Student: The target is a YCII-related domain-containing protein from Actinomycetota.

Target sequence: MHYVLTLHYRDGEGPEMGTPEFEAEMKVWNALNDEMKAAGVIVGVGGLSPETATTLRTRGGEEIVTDGPFAETKEILFSLYVIDVEDLDAALAWARRMPATEYGSVQIHASSYGFQTA

Starting nanobody sequence: QVQLQESGGGLVQAGGSLRLSCAASGFTKFLGMQGWYRQAPGKEREFVAAIRVRKDINYADSVKGRFTISRDNAKNTVYLQMNSLKPEDTAVYYCAADLYVGLRWHSYWGQGTQVTVSS

Predicted complex (target, then binder):
Amino acid sequence: MHYVLTLHYRDGEGPEMGTPEFEAEMKVWNALNDEMKAAGVIVGVGGLSPETATTLRTRGGEEIVTDGPFAETKEILFSLYVIDVEDLDAALAWARRMPATEYGSVQIHASSYGFQTA
Amino acid sequence: QVQLQESGGGLVQAGGSLRLSCAASGFTKFLGMQGWYRQAPGKEREFVAAIRVRKDINYADSVKGRFTISRDNAKNTVYLQMNSLKPEDTAVYYCAADLYVGLRWHSYWGQGTQVTVSS
Repeated sequence: MHYVLTLHYRDGEGPEMGTPEFEAEMKVWNALNDEMKAAGVIVGVGGLSPETATTLRTRGGEEIVTDGPFAETKEILFSLYVIDVEDLDAALAWARRMPATEYGSVQIHASSYGFQTA
Repeated sequence: QVQLQESGGGLVQAGGSLRLSCAASGFTKFLGMQGWYRQAPGKEREFVAAIRVRKDINYADSVKGRFTISRDNAKNTVYLQMNSLKPEDTAVYYCAADLYVGLRWHSYWGQGTQVTVSS
């Protein structure tokens, strides 16, 4: 079953660029991603540039385009994983190992129709 | 292969300015961070400045207000404008980049360029 993991950081939290903490975290992500690849659970991984968010809406027949996310929040989406695992417990087992749980959150959704390729 | 090539180092009098350049080649679209580090004789390498792909910028406290990092995306080049230079800024300056490829972060370093600030 496909699960979508959305990774968030709290504004102002997480290791700062150019610090030893940032370098150490990159190693943790590398080890985790190596293990996930070896286990064959990765469907896809994407990084996001949070400051590039653009929101499109239609209201009363009018198109509205705004800079920023659809809602202001203190937890900012920065990455997405799609994984193929047996169940939610298996998805949680992988998510618990993600550094993002310490300075933000990992939200998990079961995919309603799976991931499709065009 | 990713390569970083620094230029713009040299000898300058205290209070002067220099502009360092770091041209990246080999892979450019997925750089997470580019930045500058420096190492003075007998000291550990220390962070100077970093910029992410979209202008998230961080500076070491010792250079804030004097140094400015910038990026030219079209040239895939990062610059360090160093103003009000002090003898304490004398060091080898290294360009660094972090690239996310194949679900891994990779760090790349240039060869370094000498900056010498005389009184």

Tutor: All structures and outcomes here are computed predictions, not measurements.

Student: What do M33R and R54M do to the starting nanobody?

Tutor: The modelled interface deteriorates, so the starting design remains the parent. Its Met33, in CDR1, rests against target Met17, and its Arg54, in CDR2, against target Glu51 and Thr52. The candidate has no reliable placement. A charge may suit the greasy methionine poorly, but either mutation could be responsible.

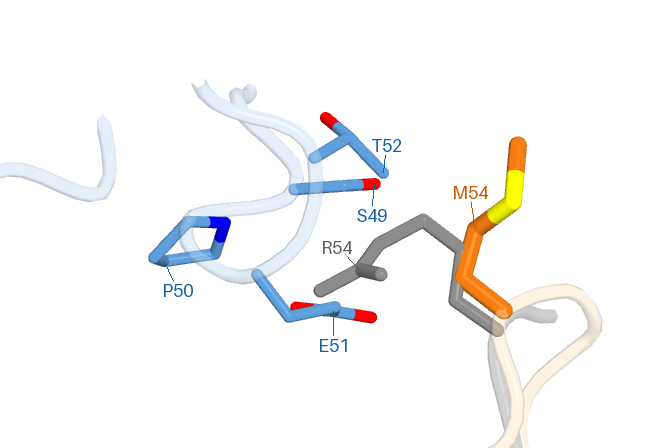
R54M beside target Ser49 to Thr52, with the old side chain gray, the new one orange and the target blue. Throughout, dashed lines are the polar contacts of just the one model drawn; the text goes by what most predictions agree on, which may be fewer bonds.

Student: What about L103W with R104S, in CDR3?

Tutor: The modelled interface deteriorates sharply, leaving no trustworthy pose. The parent's Leu103 nestles among target Asn33, Lys37, Ile42 and Val45, while its Arg104 touches target Asn30 and forms a salt bridge with Asp34. Tryptophan may be too bulky, and serine cannot supply that charge pair.

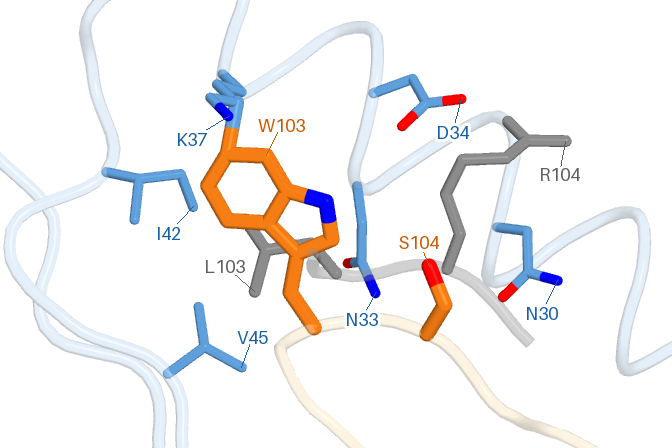
L103W and R104S with target Asn30, Asn33, Asp34, Lys37, Ile42 and Val45.

Student: And R52T with D98F?

Tutor: This improves the modelled interface and becomes the parent. In CDR3, Asp98 sits near target Glu23, two negative charges together. Phenylalanine keeps the contact with target Met26 and presumably relieves the repulsion. In CDR2, threonine touches target Met17 as arginine does, and framework Tyr37 gains a hydrogen bond to the target's Gly18 backbone. Neither mutation can take sole credit.

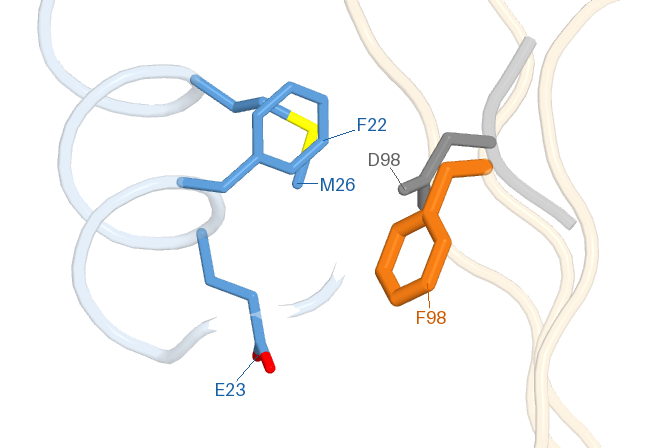
D98F with target Phe22, Glu23 and Met26.

Student: How do Y100T and L103E fare?

Tutor: There is a large deterioration, and the pose becomes uncertain. The parent's Tyr100, in CDR3, hydrogen-bonds to target Asn33, which threonine may be too short to reach. Glutamate would also bring a charge beside the target's nonpolar Ile42 and Val45.

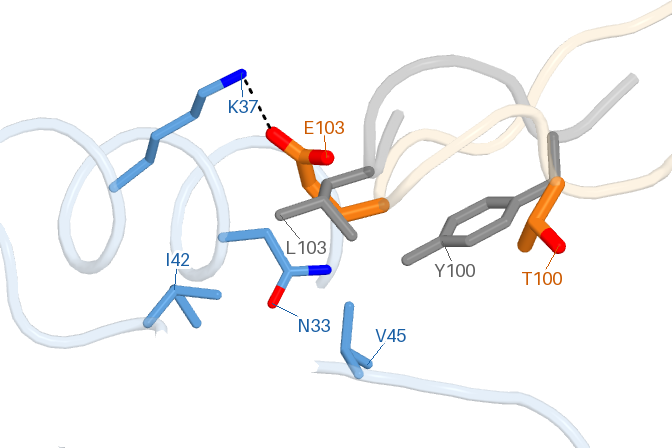
L103E and Y100T with target Asn33, Lys37, Ile42 and Val45.

Student: What happens with N58D and Y100A?

Tutor: The modelled interface deteriorates badly. Asn58, in the parent's CDR2, touches target Met17 and hydrogen-bonds to its backbone. Neither new residue holds a steady contact, so that bond goes, along with the one from binder position 100. The nanobody shifts, and its Tyr37 and Phe47 lose their respective hydrogen bond and packing with target Gly18.

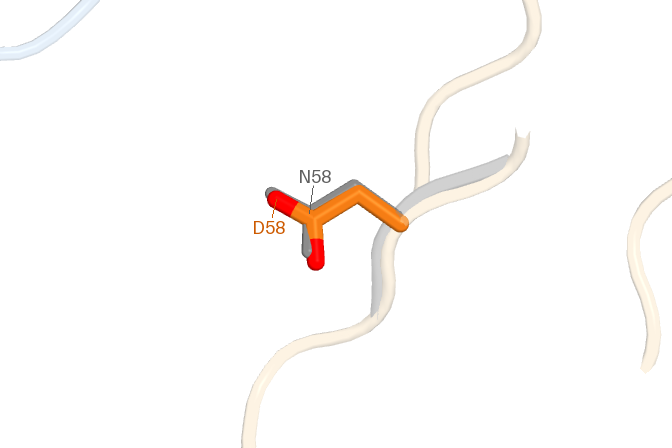
N58D, with the old binder laid onto the new pose and no target residue near enough to draw.

Student: What about L103I and R104K?

Tutor: The modelled interface deteriorates greatly, with no dependable pose. Isoleucine branches closer to the backbone than leucine, and lysine lacks arginine's broad hydrogen-bonding tip for target Asp34. Shape may matter even when charge and greasiness are kept, but the two effects cannot be separated.

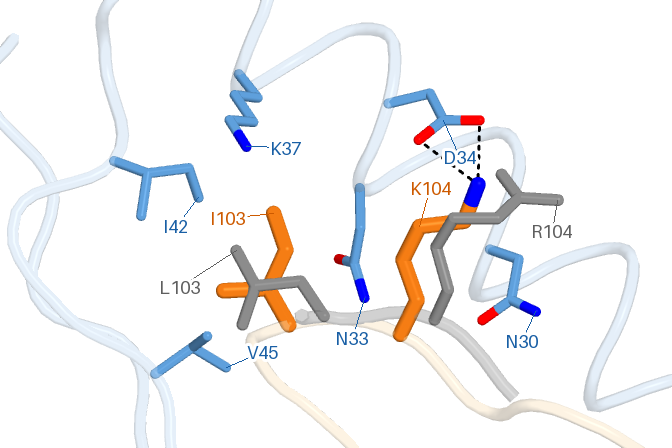
L103I and R104K with target Asn30, Asn33, Asp34, Lys37, Ile42 and Val45.

Student: And G102D with S107I, both in CDR3?

Tutor: The modelled interface improves, and both carry forward. Binder Gly102 only grazes target Lys37, whereas Asp102 makes a backbone hydrogen bond with it. Binder Ser107 has no steady partner, but Ile107 reaches target Met26, plausibly extending the hydrophobic contact.

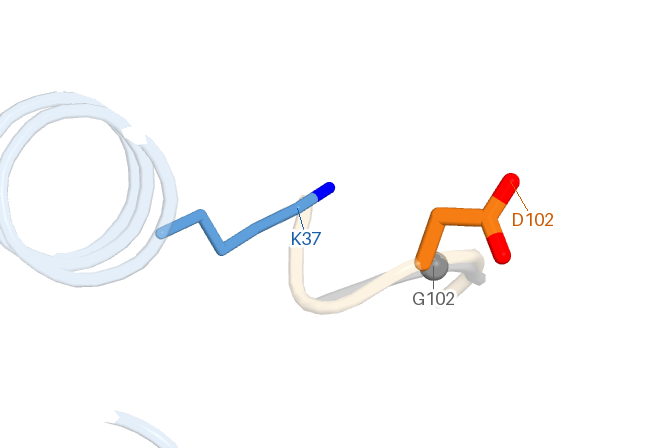
G102D with target Lys37.

Student: What do L99T and I107Y do?

Tutor: They make the modelled interface deteriorate. Binder position 99 has no stable target contact either way. The tyrosine lies against target Glu23 instead of Met26, and binder Phe98 loses Met26 too, so uncovering that methionine is a likely cost.

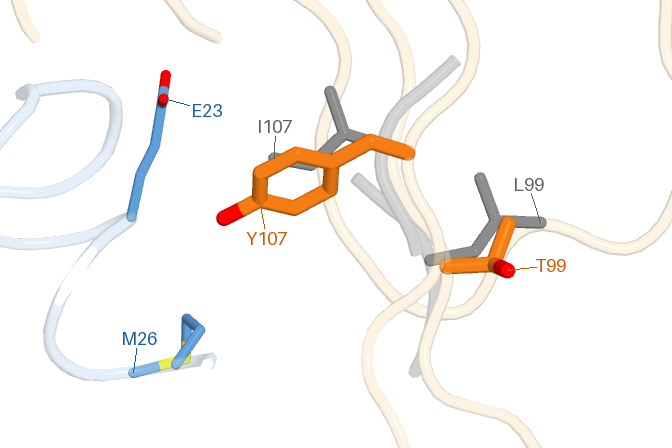
I107Y and L99T with target Glu23 and Met26.

Student: How about D102E with L103H?

Tutor: A steep deterioration follows. Glutamate loses the bond to target Lys37. Histidine retains the backbone hydrogen bond to target Asn33, but of leucine's packing partners keeps only Val45, suggesting a polar ring fits poorly. The pose also moves, parting binder Tyr37 from target Gly18.

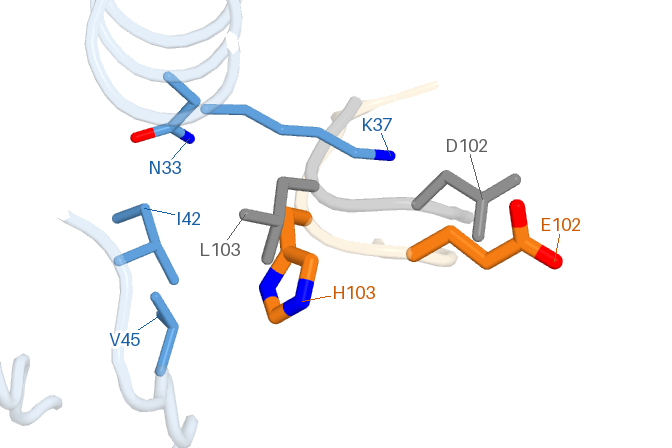
L103H and D102E with target Asn33, Lys37, Ile42 and Val45.

Student: And R54G with Y100F?

Tutor: The modelled interface is essentially unchanged, so the parent stays. Binder position 54 only brushes target Ser49 and Thr52, with either residue. Phenylalanine, lacking the hydroxyl, trades the hydrogen bond to target Asn33 for contact with Val45, and binder Leu103 stops packing against Asn33. The hydroxyl therefore seems dispensable.

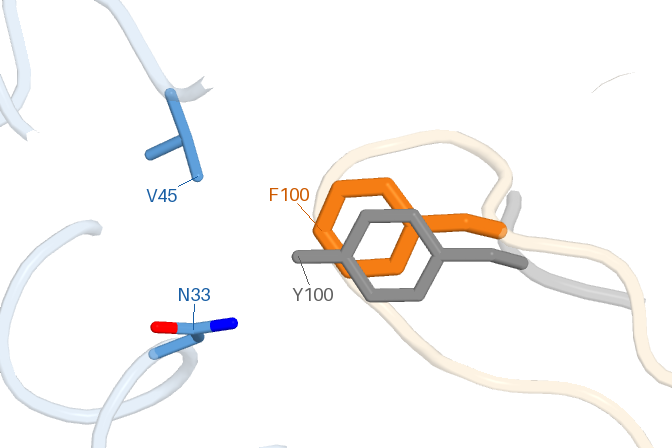
Y100F with target Asn33 and Val45.

Student: What comes of Y100A and R104Q?

Tutor: Here the modelled interface deteriorates. Alanine makes no lasting contact. Glutamine hydrogen-bonds to target Asp34 and the Asn30 backbone but cannot form arginine's salt bridge. Binder Asp102 gains a salt bridge with target Lys37, apparently too little to compensate, while binder Tyr37 loses target Gly18.

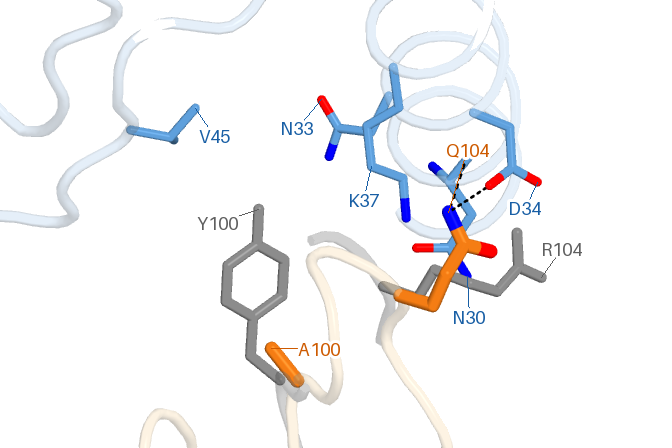
R104Q and Y100A with target Asn30, Asn33, Asp34, Lys37 and Val45.

Student: What about N58G and I107V?

Tutor: The candidate's modelled interface deteriorates. Glycine gives up the hydrogen bond to target Met17 and scarcely reaches it, and valine only skims target Met26. Both replacements seem too small for the space.

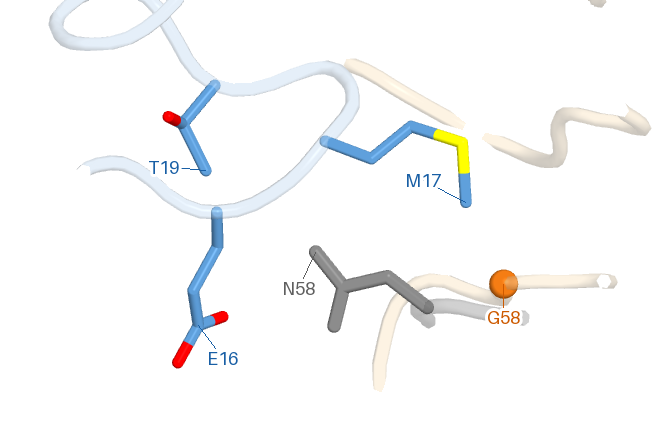
N58G with target Glu16, Met17 and Thr19.

Student: And M33F with L103I?

Tutor: The modelled interface improves, making this the parent. Binder Phe33 keeps methionine's contacts with target Met17 and Phe22 and adds Gly18. Binder Phe98 now also touches target Glu23, and binder Trp105 reaches target Phe22. Isoleucine keeps the backbone bond to target Asn33 and the packing with Asn33 and Val45, but loses Lys37 and Ile42. The ring may drive the gain, though nothing isolates it. Since isoleucine is tolerated here, its earlier failure may reflect R104K or the different parent.

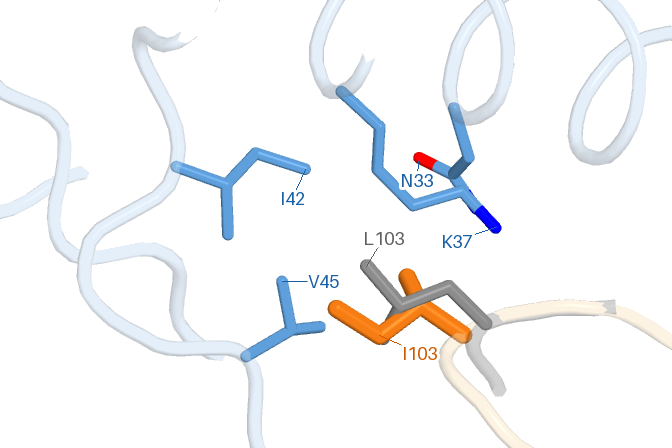
L103I with target Asn33, Lys37, Ile42 and Val45.

Student: How do F98M and R104H fare?

Tutor: The modelled interface deteriorates with this pair. Methionine keeps target Met26 and swaps Glu23 for Phe22, while histidine replaces the salt bridge to target Asp34 with a hydrogen bond and packing. Binder Asp102, Trp105 and Ile107 each lose a contact, which the gains elsewhere seemingly fail to offset.

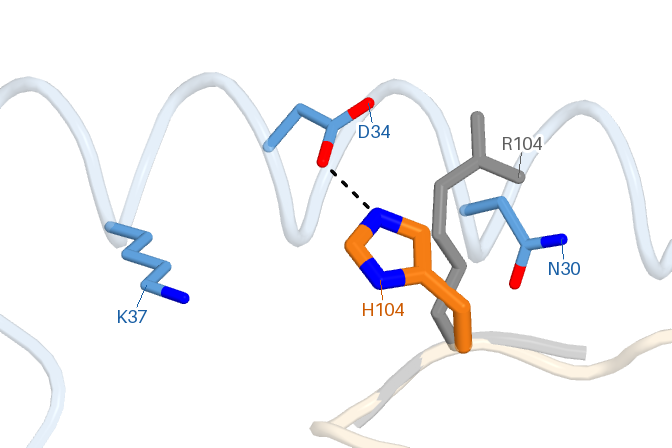
R104H with target Asn30, Asp34 and Lys37.

Student: What do R54P and I103P do?

Tutor: They bring a severe deterioration. Binder Pro54 touches target Thr52, and binder Pro103 keeps the backbone bond to target Asn33 while exchanging Val45 for Lys37. Binder Asp102 loses its bond to Lys37. These modest changes hardly explain so large a drop; proline may constrain the loops unfavorably.

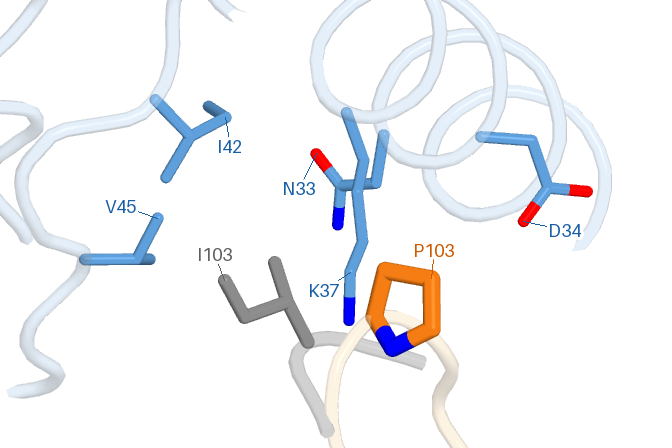
I103P with target Asn33, Asp34, Lys37, Ile42 and Val45.

Student: And A50Y with W105V?

Tutor: The modelled interface deteriorates heavily, and no convincing pose emerges. The parent's Trp105, in CDR3, spans target Phe22 and Met26 and makes a backbone hydrogen bond with Asn30; its Ala50, in CDR2, sits against target Met17. Valine probably leaves a gap, while tyrosine may crowd the methionine.

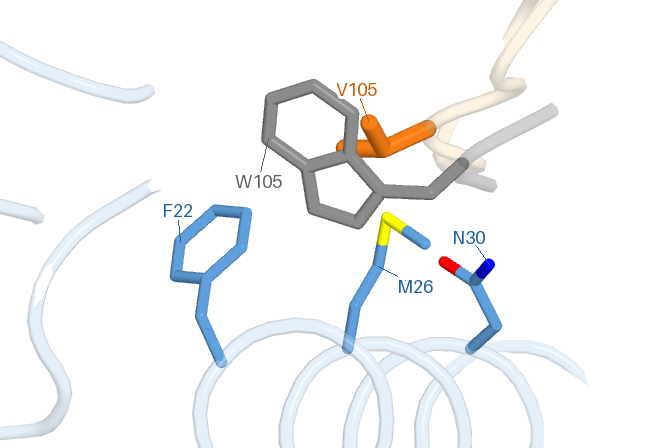
W105V with target Phe22, Met26 and Asn30.

Student: What about F98S and D102N?

Tutor: The deterioration is large. Asparagine preserves the backbone bond to target Lys37, but serine loses phenylalanine's contacts with target Glu23 and Met26, making the missing ring the likelier cause. Binder Tyr37 picks up Glu23, while binder Ala50 leaves target Met17.

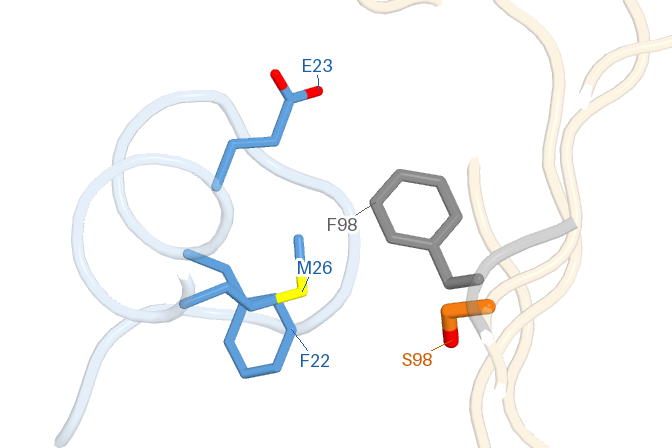
F98S with target Phe22, Glu23 and Met26.

Student: And F33K with I51M?

Tutor: The modelled interface deteriorates markedly. Lysine still touches target Met17 but loses Gly18 and Phe22, and its charge probably suits this nonpolar patch poorly. Binder position 51, in CDR2, loses only a glancing contact with Met17, although an indirect effect is possible.

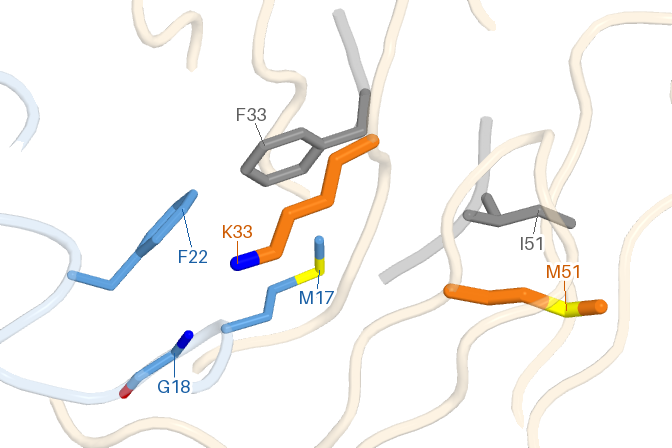
F33K and I51M with target Met17, Gly18 and Phe22.

Student: Which design comes out best?

Tutor: The one carrying M33F, R52T, D98F, G102D, L103I and S107I. Its modelled interface improves greatly on the start and is predicted with confidence.

Final sequence: QVQLQESGGGLVQAGGSLRLSCAASGFTKFLGFQGWYRQAPGKEREFVAAITVRKDINYADSVKGRFTISRDNAKNTVYLQMNSLKPEDTAVYYCAAFLYVDIRWHIYWGQGTQVTVSS

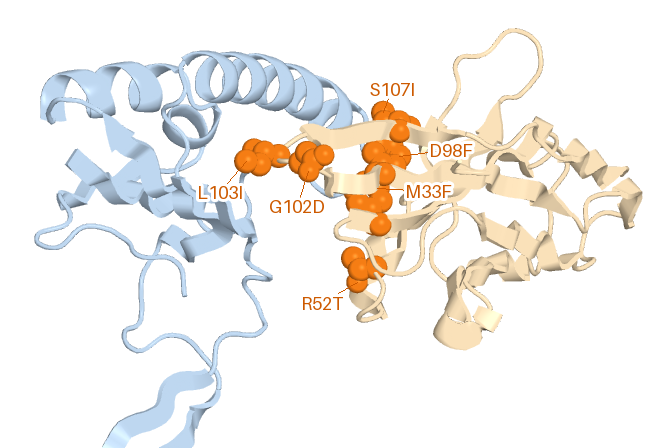
The final complex, with the target pale blue, the binder pale orange and the side chains that differ from the start as orange spheres.

Student: What does this target want from a binder?

Tutor: The predictions favor hydrophobic cover for two target methionines, though paired mutations leave each position's role an inference. Around the target's Met17 and Gly18 loop, they favor aromatic Phe33 on the binder, compact Ala50 and Thr52, and framework Phe47, with binder Tyr37 and Asn58 hydrogen-bonding to the loop's backbone. Over the target helix bearing Phe22 and Met26, they favor the binder's large Phe98 and Trp105 rings and aliphatic Ile107.

Further along, the preferred binder has leucine or isoleucine at 103 against target Asn33 and Val45, arginine at 104 for target Asp34, and a backbone hydrogen bond from Asp102 to target Lys37. An aromatic residue at binder position 100 seems worth keeping, although it is not among the final contacts.

Candidates fare worse in the predictions when they put a charge at binder position 33 or 103, place a ring at 103, replace Arg104 or Asn58, shrink the side chains at 98, 100, 105 or 107 beyond the loss of a hydroxyl, or enlarge 107 to tyrosine.